Interviewer: What surface of the target does this minibinder cover?

Designer: A charged patch of helices and a connecting loop on a TetR family transcriptional regulator C-terminal domain-containing protein from Cellvibrionales. All structures and binding effects here are computed, not measured, and may be mistaken.

Interviewer: The target sequence is: MTKTTASPSRKRRAMPKQDRRIQLIKATISCIANKGLSNITMADITTEAGLSLGIVNLHFQSKNNLLVETLRFVVDEYNEGQAKILKKRSTKTTQEILEDHLAFDFSAKVCQKDKLAVWFGFWGEAKSRPTYQKICAESDSATESSISTLFQEIIEEGNYQGPDADTVTKGYTAIVEGLWLDLLITPAAFNRKNAKRVARAYLAAMFPQHIDL

The starting binder is: MSDEEIFDELDMDELDAFYKALDRAYESGDLSELRNSPSPAIRRVFAILEARYGLTELYERYYGLFVRR

Folding the sequences together gives this model.
């Protein structure tokens, strides 16, 4: 008798190797979120991805490399999103850029629960894992430098006599990160709209000519 | 209405479910999980975004920025 391998219409495009790499990273993000960074195994990741260990070895060579590249993926996604907003300063006012950056920090893209779990998982292991510490520190330094430049410009425009740009940057960053933690650990009582309102209140207190409550 | 204002209708659990369903839809080409979501908010958000974007563009805008690298 004939064996039918009637392929339903799976004909559009073959998945390239780059898509397999992203599949593994996305599976790793999910595994970190569900099991914790220190508890996941390669078997967890391959099961979640529906891919073989051979595919992992092809693309990443080890679990450690896959974890590092997963952290870099989430870091790069944030940094590129921020850079796109700040680049538009050439056509937008400081007020508009400030509003856009605030919206970005609490956007659907940034505030995915699994991605927040990745951030906090790696931050929690940074002291024991020098590679993680280096990546996180480099990301924090670049991110803070960029927004500190915006705050310096705002301070000059409004002639604000309060804290300097670096101080406001540290305060804003700390508040955003604390609010991200709240979104991750208390979702039933707290949402992105609430978090954005808290961060907005801080900015409005610092820069009342540039942003309202 | 901006895309972010549309997403403000979703709580954190609904947003999580939306992205997971979008990911599965991208892999399969089947939009039914999103269109038939038990969440009215997800159905409404997806209907608006589907009217604006094709599946590949929606995926790339909100999840897979690095898919092409």
């Amino acid at each position: 008798m004939t064996k039918t391998t009637a392929s339903p219409s799976r004909k559009r495009r073959a998945m390239p190797k780059q898509d397999r790499r992203i599949q593994l990273i996305k599976a790793t993000i999910s595994c970190i979120a569900n099991k914790g960074l220190s508890n996941i195994t390669m078997a967890d990741i391959t099961t979640e991805a529906g891919l073989s260990l051979g595919i992992v070895n092809l693309h990443f060579q080890s679990k450690n490399n896959l974890l590092v590249e997963t952290l870099r993926f989430v870091v790069d996604e944030y940094n590129e999103g921020q850079a796109k907003i700040l680049k538009k300063r050439s056509t937008k006012t400081t007020q508009e850029i400030l509003e856009d950056h605030l919206a970005f920090d609490f956007s659907a893209k940034v505030c995915q629960k699994d991605k927040l779990a990745v951030w906090f998982g790696f931050w929690g292991e940074a002291k024991s894992r020098p590679t993680y510490q280096k990546i996180c520190a480099e990301s924090d330094s670049a991110t803070e430098s960029s927004i500190s430049t915006l705050f310096q410009e705002i301070i000059e425009e409004g002639n604000y006599q309060g804290p300097d740009a670096d101080t406001v940057t540290k305060g804003y960053t700390a508040i955003v990160e604390g609010l991200w933690l709240d979104l991750l650990i208390t979702p039933a009582a707290f949402n992105r709209k609430n978090a954005k309102r808290v961060a907005r209140a801080y900015l409005a207190a610092m820069f009342p000519q540039h942003i309202d409550l | 209405m901006s895309d972010e204002e549309i997403f403000d209708e979703l709580d954190m659990d609904e947003l999580d479910a939306f992205y997971k369903a979008l990911d599965r839809a991208y892999e399969s080409g089947d939009l039914s999980e999103l269109r038939n979501s038990p969440s009215p908010a997800i159905r409404r958000v997806f209907a608006i975004l589907e009217a604006r974007y094709g599946l590949t563009e929606l995926y790339e805008r909100y999840y897979g920025l690095f898919v092409r690298r």

Tell me what the binder swaps M12E, E27A and V67E do to affinity for the target.

Designer: They lower predicted affinity sharply. Binder M12, in helix 2, rests against target K113, L183 and R192, while binder E27 and V67 only graze the surface. The variant has no reliable placement. Charging a greasy contact may be responsible, but the swaps aren't separated.

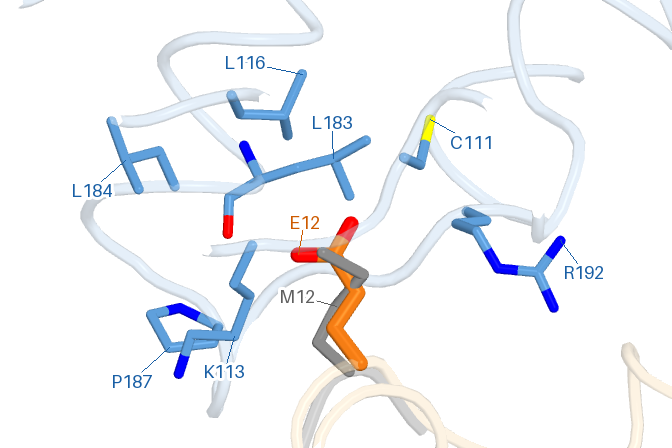
M12E is overlaid on the earlier pose near target K113, L183 and R192, with the old side chain gray, the new orange and target residues blue. These views use one predicted model apiece and draw its polar contacts as dashes; only those that persist from model to model count as bonds in the text.

Interviewer: Will the target be bound less tightly after M12D and V67L?

Designer: Yes, far less tightly, the prediction says, with no dependable pose. V67L keeps that binder loop position hydrophobic, so suspicion falls on aspartate, probably too short and charged to replace methionine against target L183.

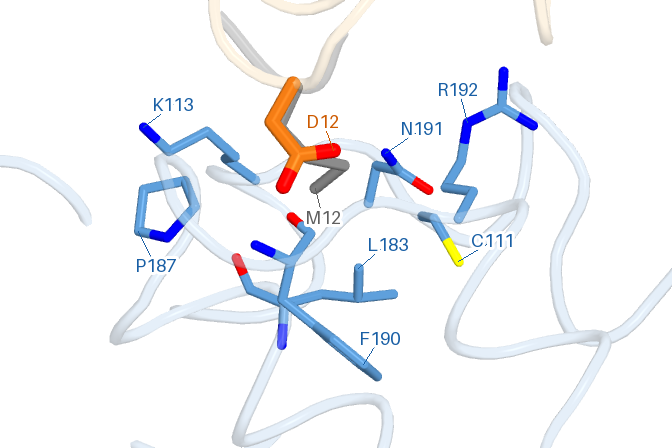
M12D is overlaid on the earlier pose near target K113, L183 and R192.

Interviewer: Do M12A, L15V and Y19N do anything to binding at all?

Designer: Yes, they greatly weaken modelled binding. Binder L15 and Y19 both cover target A108, and Y19 also meets target Q112. Shrinking all three side chains plausibly hollows out the interface, though the variant's placement is too uncertain to tell.

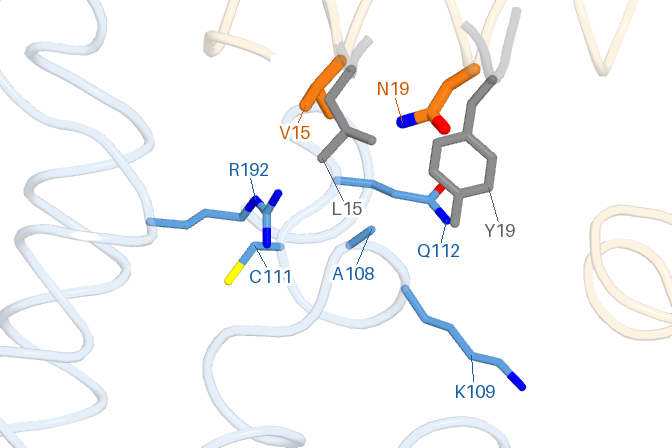
Y19N and L15V are overlaid on the earlier pose near target A108 and Q112.

Interviewer: Tell me what E4L does to affinity.

Designer: It lowers predicted affinity, so the starting design remains the incumbent, our best so far. Binder E4, in helix 1, touches target S107 and hydrogen-bonds to the backbone of A108. Leucine can't make that bond, which may explain why no convincing pose emerges.

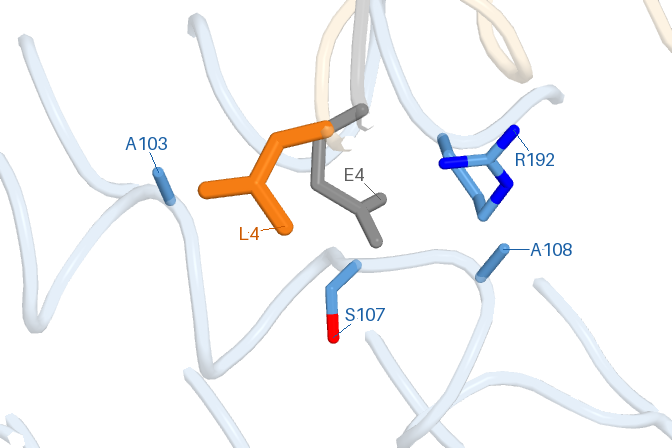
E4L is shown with target S107, A108 and R192.

Interviewer: Will the target be held less tightly after D16N and E27Y?

Designer: No, more tightly in the model, and this becomes the incumbent. Binder D16 sits near the similarly negative target D114. Neutral asparagine hydrogen-bonds to that side chain and to the backbone of target K113 and D114. The pose shifts, binder M12 gains target C111, and binder Y27 only brushes the target. Relieving repulsion looks helpful, though neither swap is isolated.

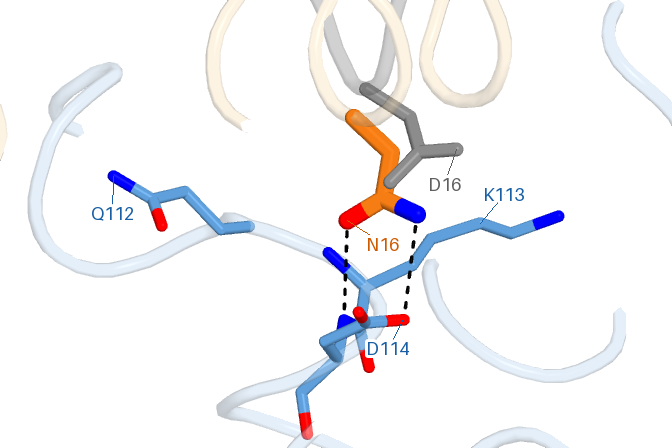
D16N is shown with target Q112, K113 and D114.

Interviewer: Do N16R and Y26M affect binding at all?

Designer: Yes, predicted binding is much weaker, with no trustworthy pose. Binder Y26 has no consistent target contact to lose. Arginine at 16 may be too long for asparagine's hydrogen bonds, and it brings positive charge near target K113.

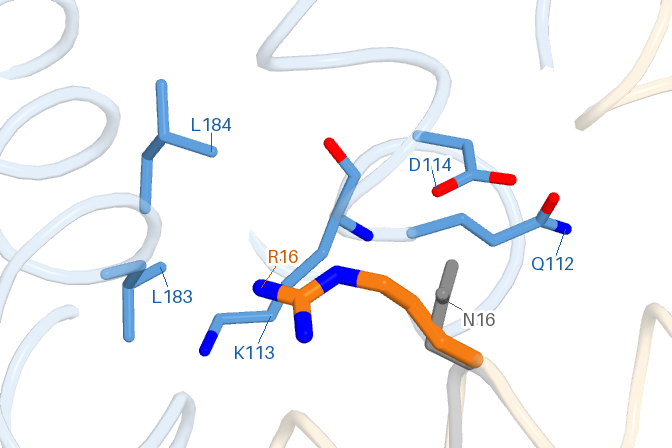
N16R is overlaid on the earlier pose near target K113 and D114.

Interviewer: Tell me what D23N does to affinity.

Designer: It leaves computed affinity about the same, and isn't kept. The binder loses D23's salt bridge and Y59's hydrogen bond to target K26. In the shifted pose, binder Y27 meets target D19 and Q23, and binder Y63 gains a backbone hydrogen bond with K26, perhaps compensating.

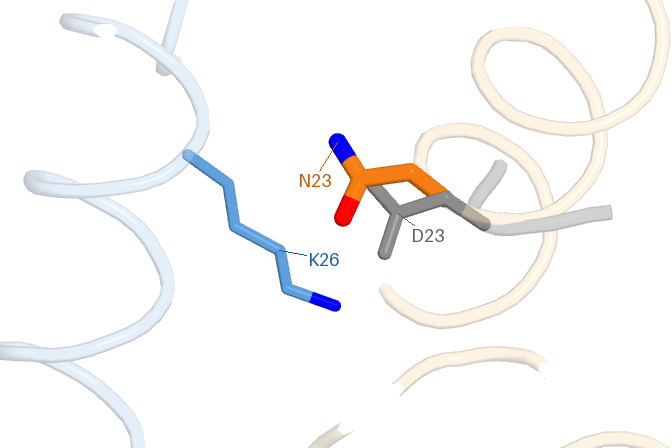
D23N is shown with target K26.

Interviewer: Will binding be looser after Y59E?

Designer: No, it's predicted to be tighter, so the swap stays. This helix 5 position trades a hydrogen bond with target K26 for a salt bridge with target R13. The binder shifts, settling its Y27 against target Q23. A negative side chain seems to suit these positive neighbours.

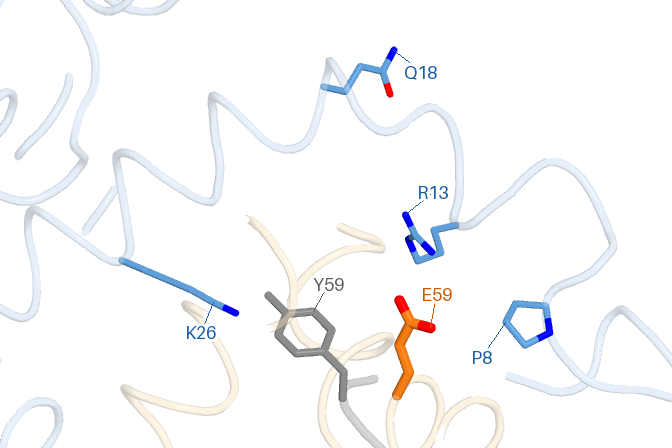
Y59E is shown with target R13 and K26.

Interviewer: Do N16T, E60Q and L65D do anything to binding?

Designer: Yes, they weaken it in the model. Binder T16 keeps the hydrogen bond to target K113's backbone but loses those to D114. That may outweigh binder D65's new salt bridge with target K109 in the shifted pose. Binder position 60 makes no lasting contact either way.

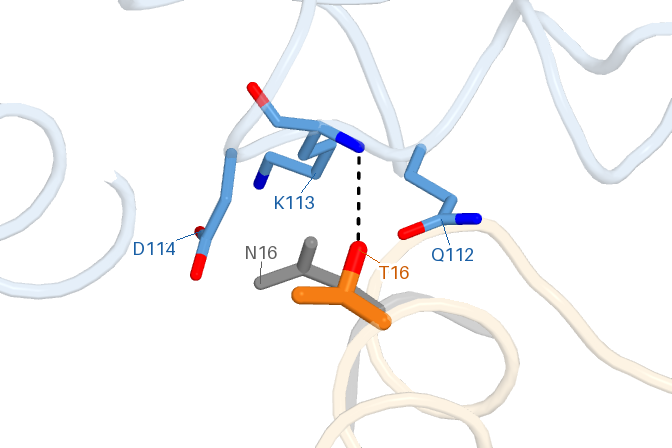
N16T is shown with target Q112, K113 and D114.

Interviewer: Tell me what L15M, Y19F and V67P do to affinity.

Designer: They raise predicted affinity, and all enter the incumbent. Binder M15 adds target C111 to its contacts with A108 and R192. Binder F19 keeps target A108 and Q112 but loses K109, while binder P67 has no stable contact. As the pose moves, binder E59 switches from target R13 to K26, and binder Y62 settles on target A108 and K109. Snugger packing around the target loop is plausible, but no single swap earns the credit.

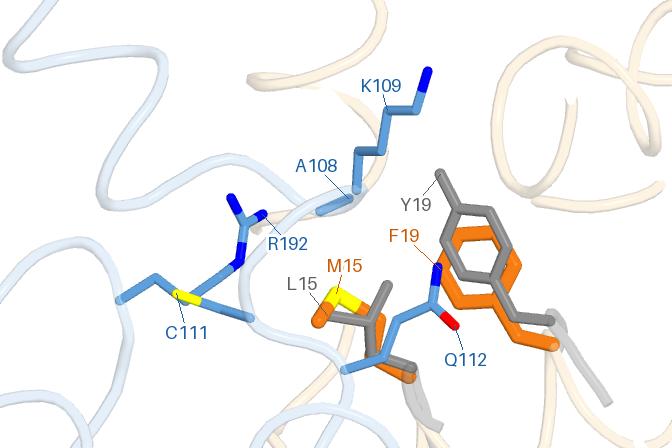
L15M and Y19F are shown with target A108, C111, Q112 and R192.

Interviewer: Will the target be bound less tightly after N16V?

Designer: Yes, far less tightly, by prediction. Valine still touches target K113, but the hydrogen bonds to K113 and D114 vanish, and binder M12 and M15 lose target C111. As a lone swap, it suggests that asparagine's amide matters beyond simply being uncharged.

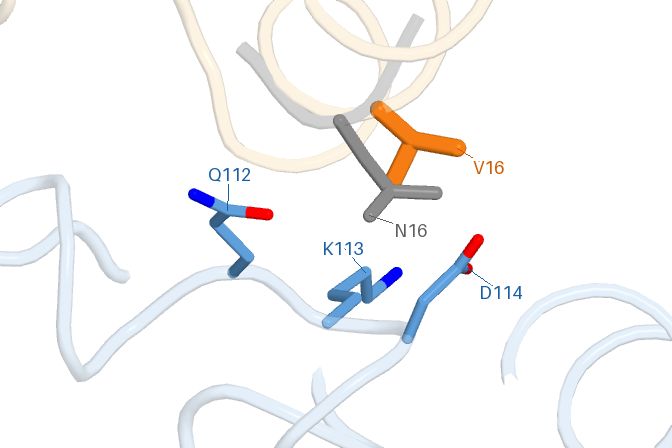
N16V is shown with target Q112, K113 and D114.

Interviewer: Do M12R and T56Y change binding at all?

Designer: Yes, expected binding drops steeply, and the variant can't be placed reliably. In the incumbent, binder T56 touches target R10, where tyrosine might crowd. Arginine at binder position 12 would put positive charge beside target K113 and R192. Either could hurt.

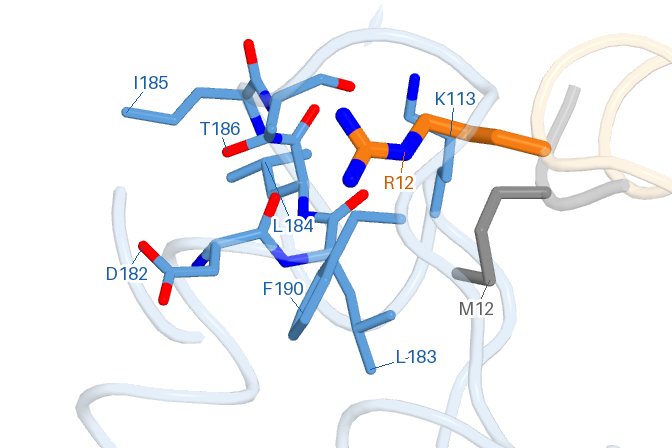
M12R is overlaid on the earlier pose near target K113 and L183.

Interviewer: Tell me what F19Q does to affinity.

Designer: It lowers modelled affinity greatly. Glutamine hydrogen-bonds to target Q112 but gives up A108, and binder M15, N16 and Y62 also lose contacts. The ring apparently supports the surrounding interface in a way the new polar bond can't.

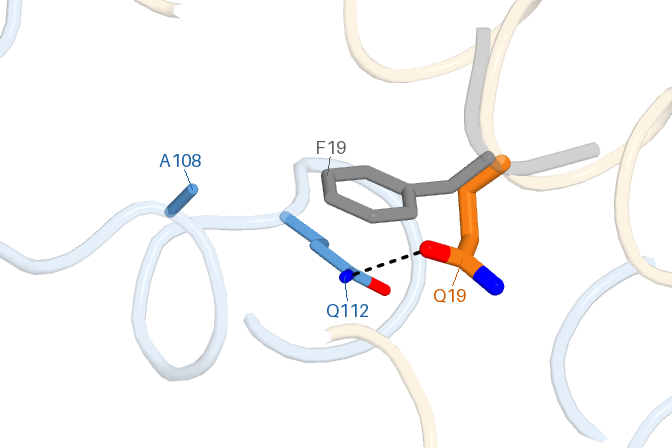
F19Q is shown with target A108 and Q112.

Interviewer: Will the grip be looser after R69E?

Designer: No, about equally tight in the prediction, so the incumbent stands. Neither side chain at the binder's tail engages the target consistently, which probably explains why reversing the charge matters so little.

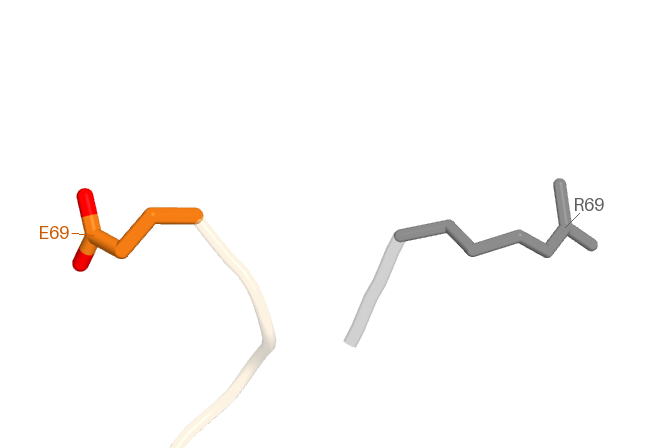
R69E is shown with the old binder overlaid on the new pose and no target residue close enough to draw.

Interviewer: Does Y63Q do anything to binding?

Designer: Yes, it strengthens predicted binding and is kept. Binder Y63 leans on target K26 and K115, whereas glutamine hydrogen-bonds to target Q112 and makes a backbone hydrogen bond with K26. Binder R24 gains a salt bridge with target E48, and binder F66 reaches target G81 and K109, though binder M15 loses target C111. A slimmer amide may fit this polar spot better.

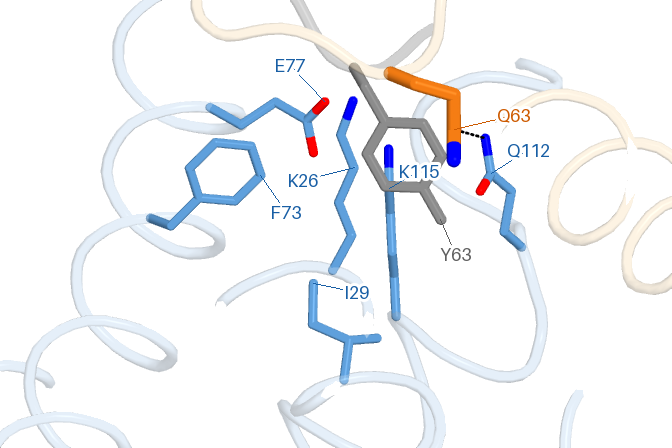
Y63Q is shown with target K26, Q112 and K115.

Interviewer: Which design comes out best overall?

Designer: The one carrying L15M, D16N, Y19F, E27Y, Y59E, Y63Q and V67P. It is predicted to bind far better than the start, with a confidently modelled interface.

Its sequence is: MSDEEIFDELDMDEMNAFFKALDRAYYSGDLSELRNSPSPAIRRVFAILEARYGLTELEERYQGLFPRR

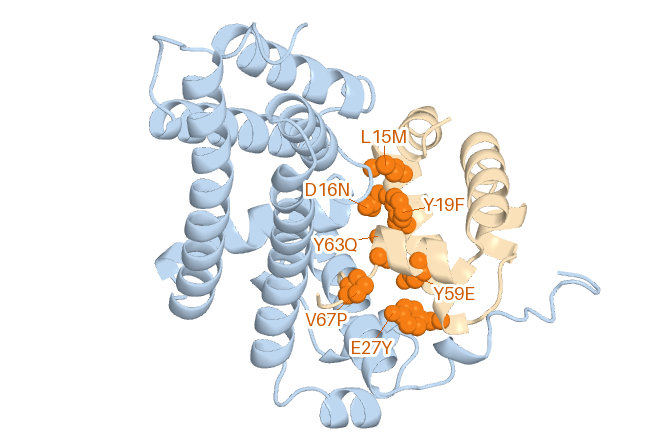
The final complex shows the target in pale blue and the binder in pale orange, with side chains that differ from the start as orange spheres.

Interviewer: So what does this target want from a binder?

Designer: The predictions favor a hydrophobic face on helix 2: methionine at 12 against target C111 and L183, with methionine at 15 and an aromatic ring at 19 over target A108. Beside them, they favor asparagine at 16, hydrogen-bonding to target K113 and D114. Around that core, they prefer binder glutamates at 4 and 59, near target R192 and K26 respectively, and glutamine at 63 facing target Q112.

They disfavor leucine at binder position 4, glutamine at 19 and valine at 16. Replacing binder M12 with a charged or tiny residue also looks risky, although those swaps always come with others.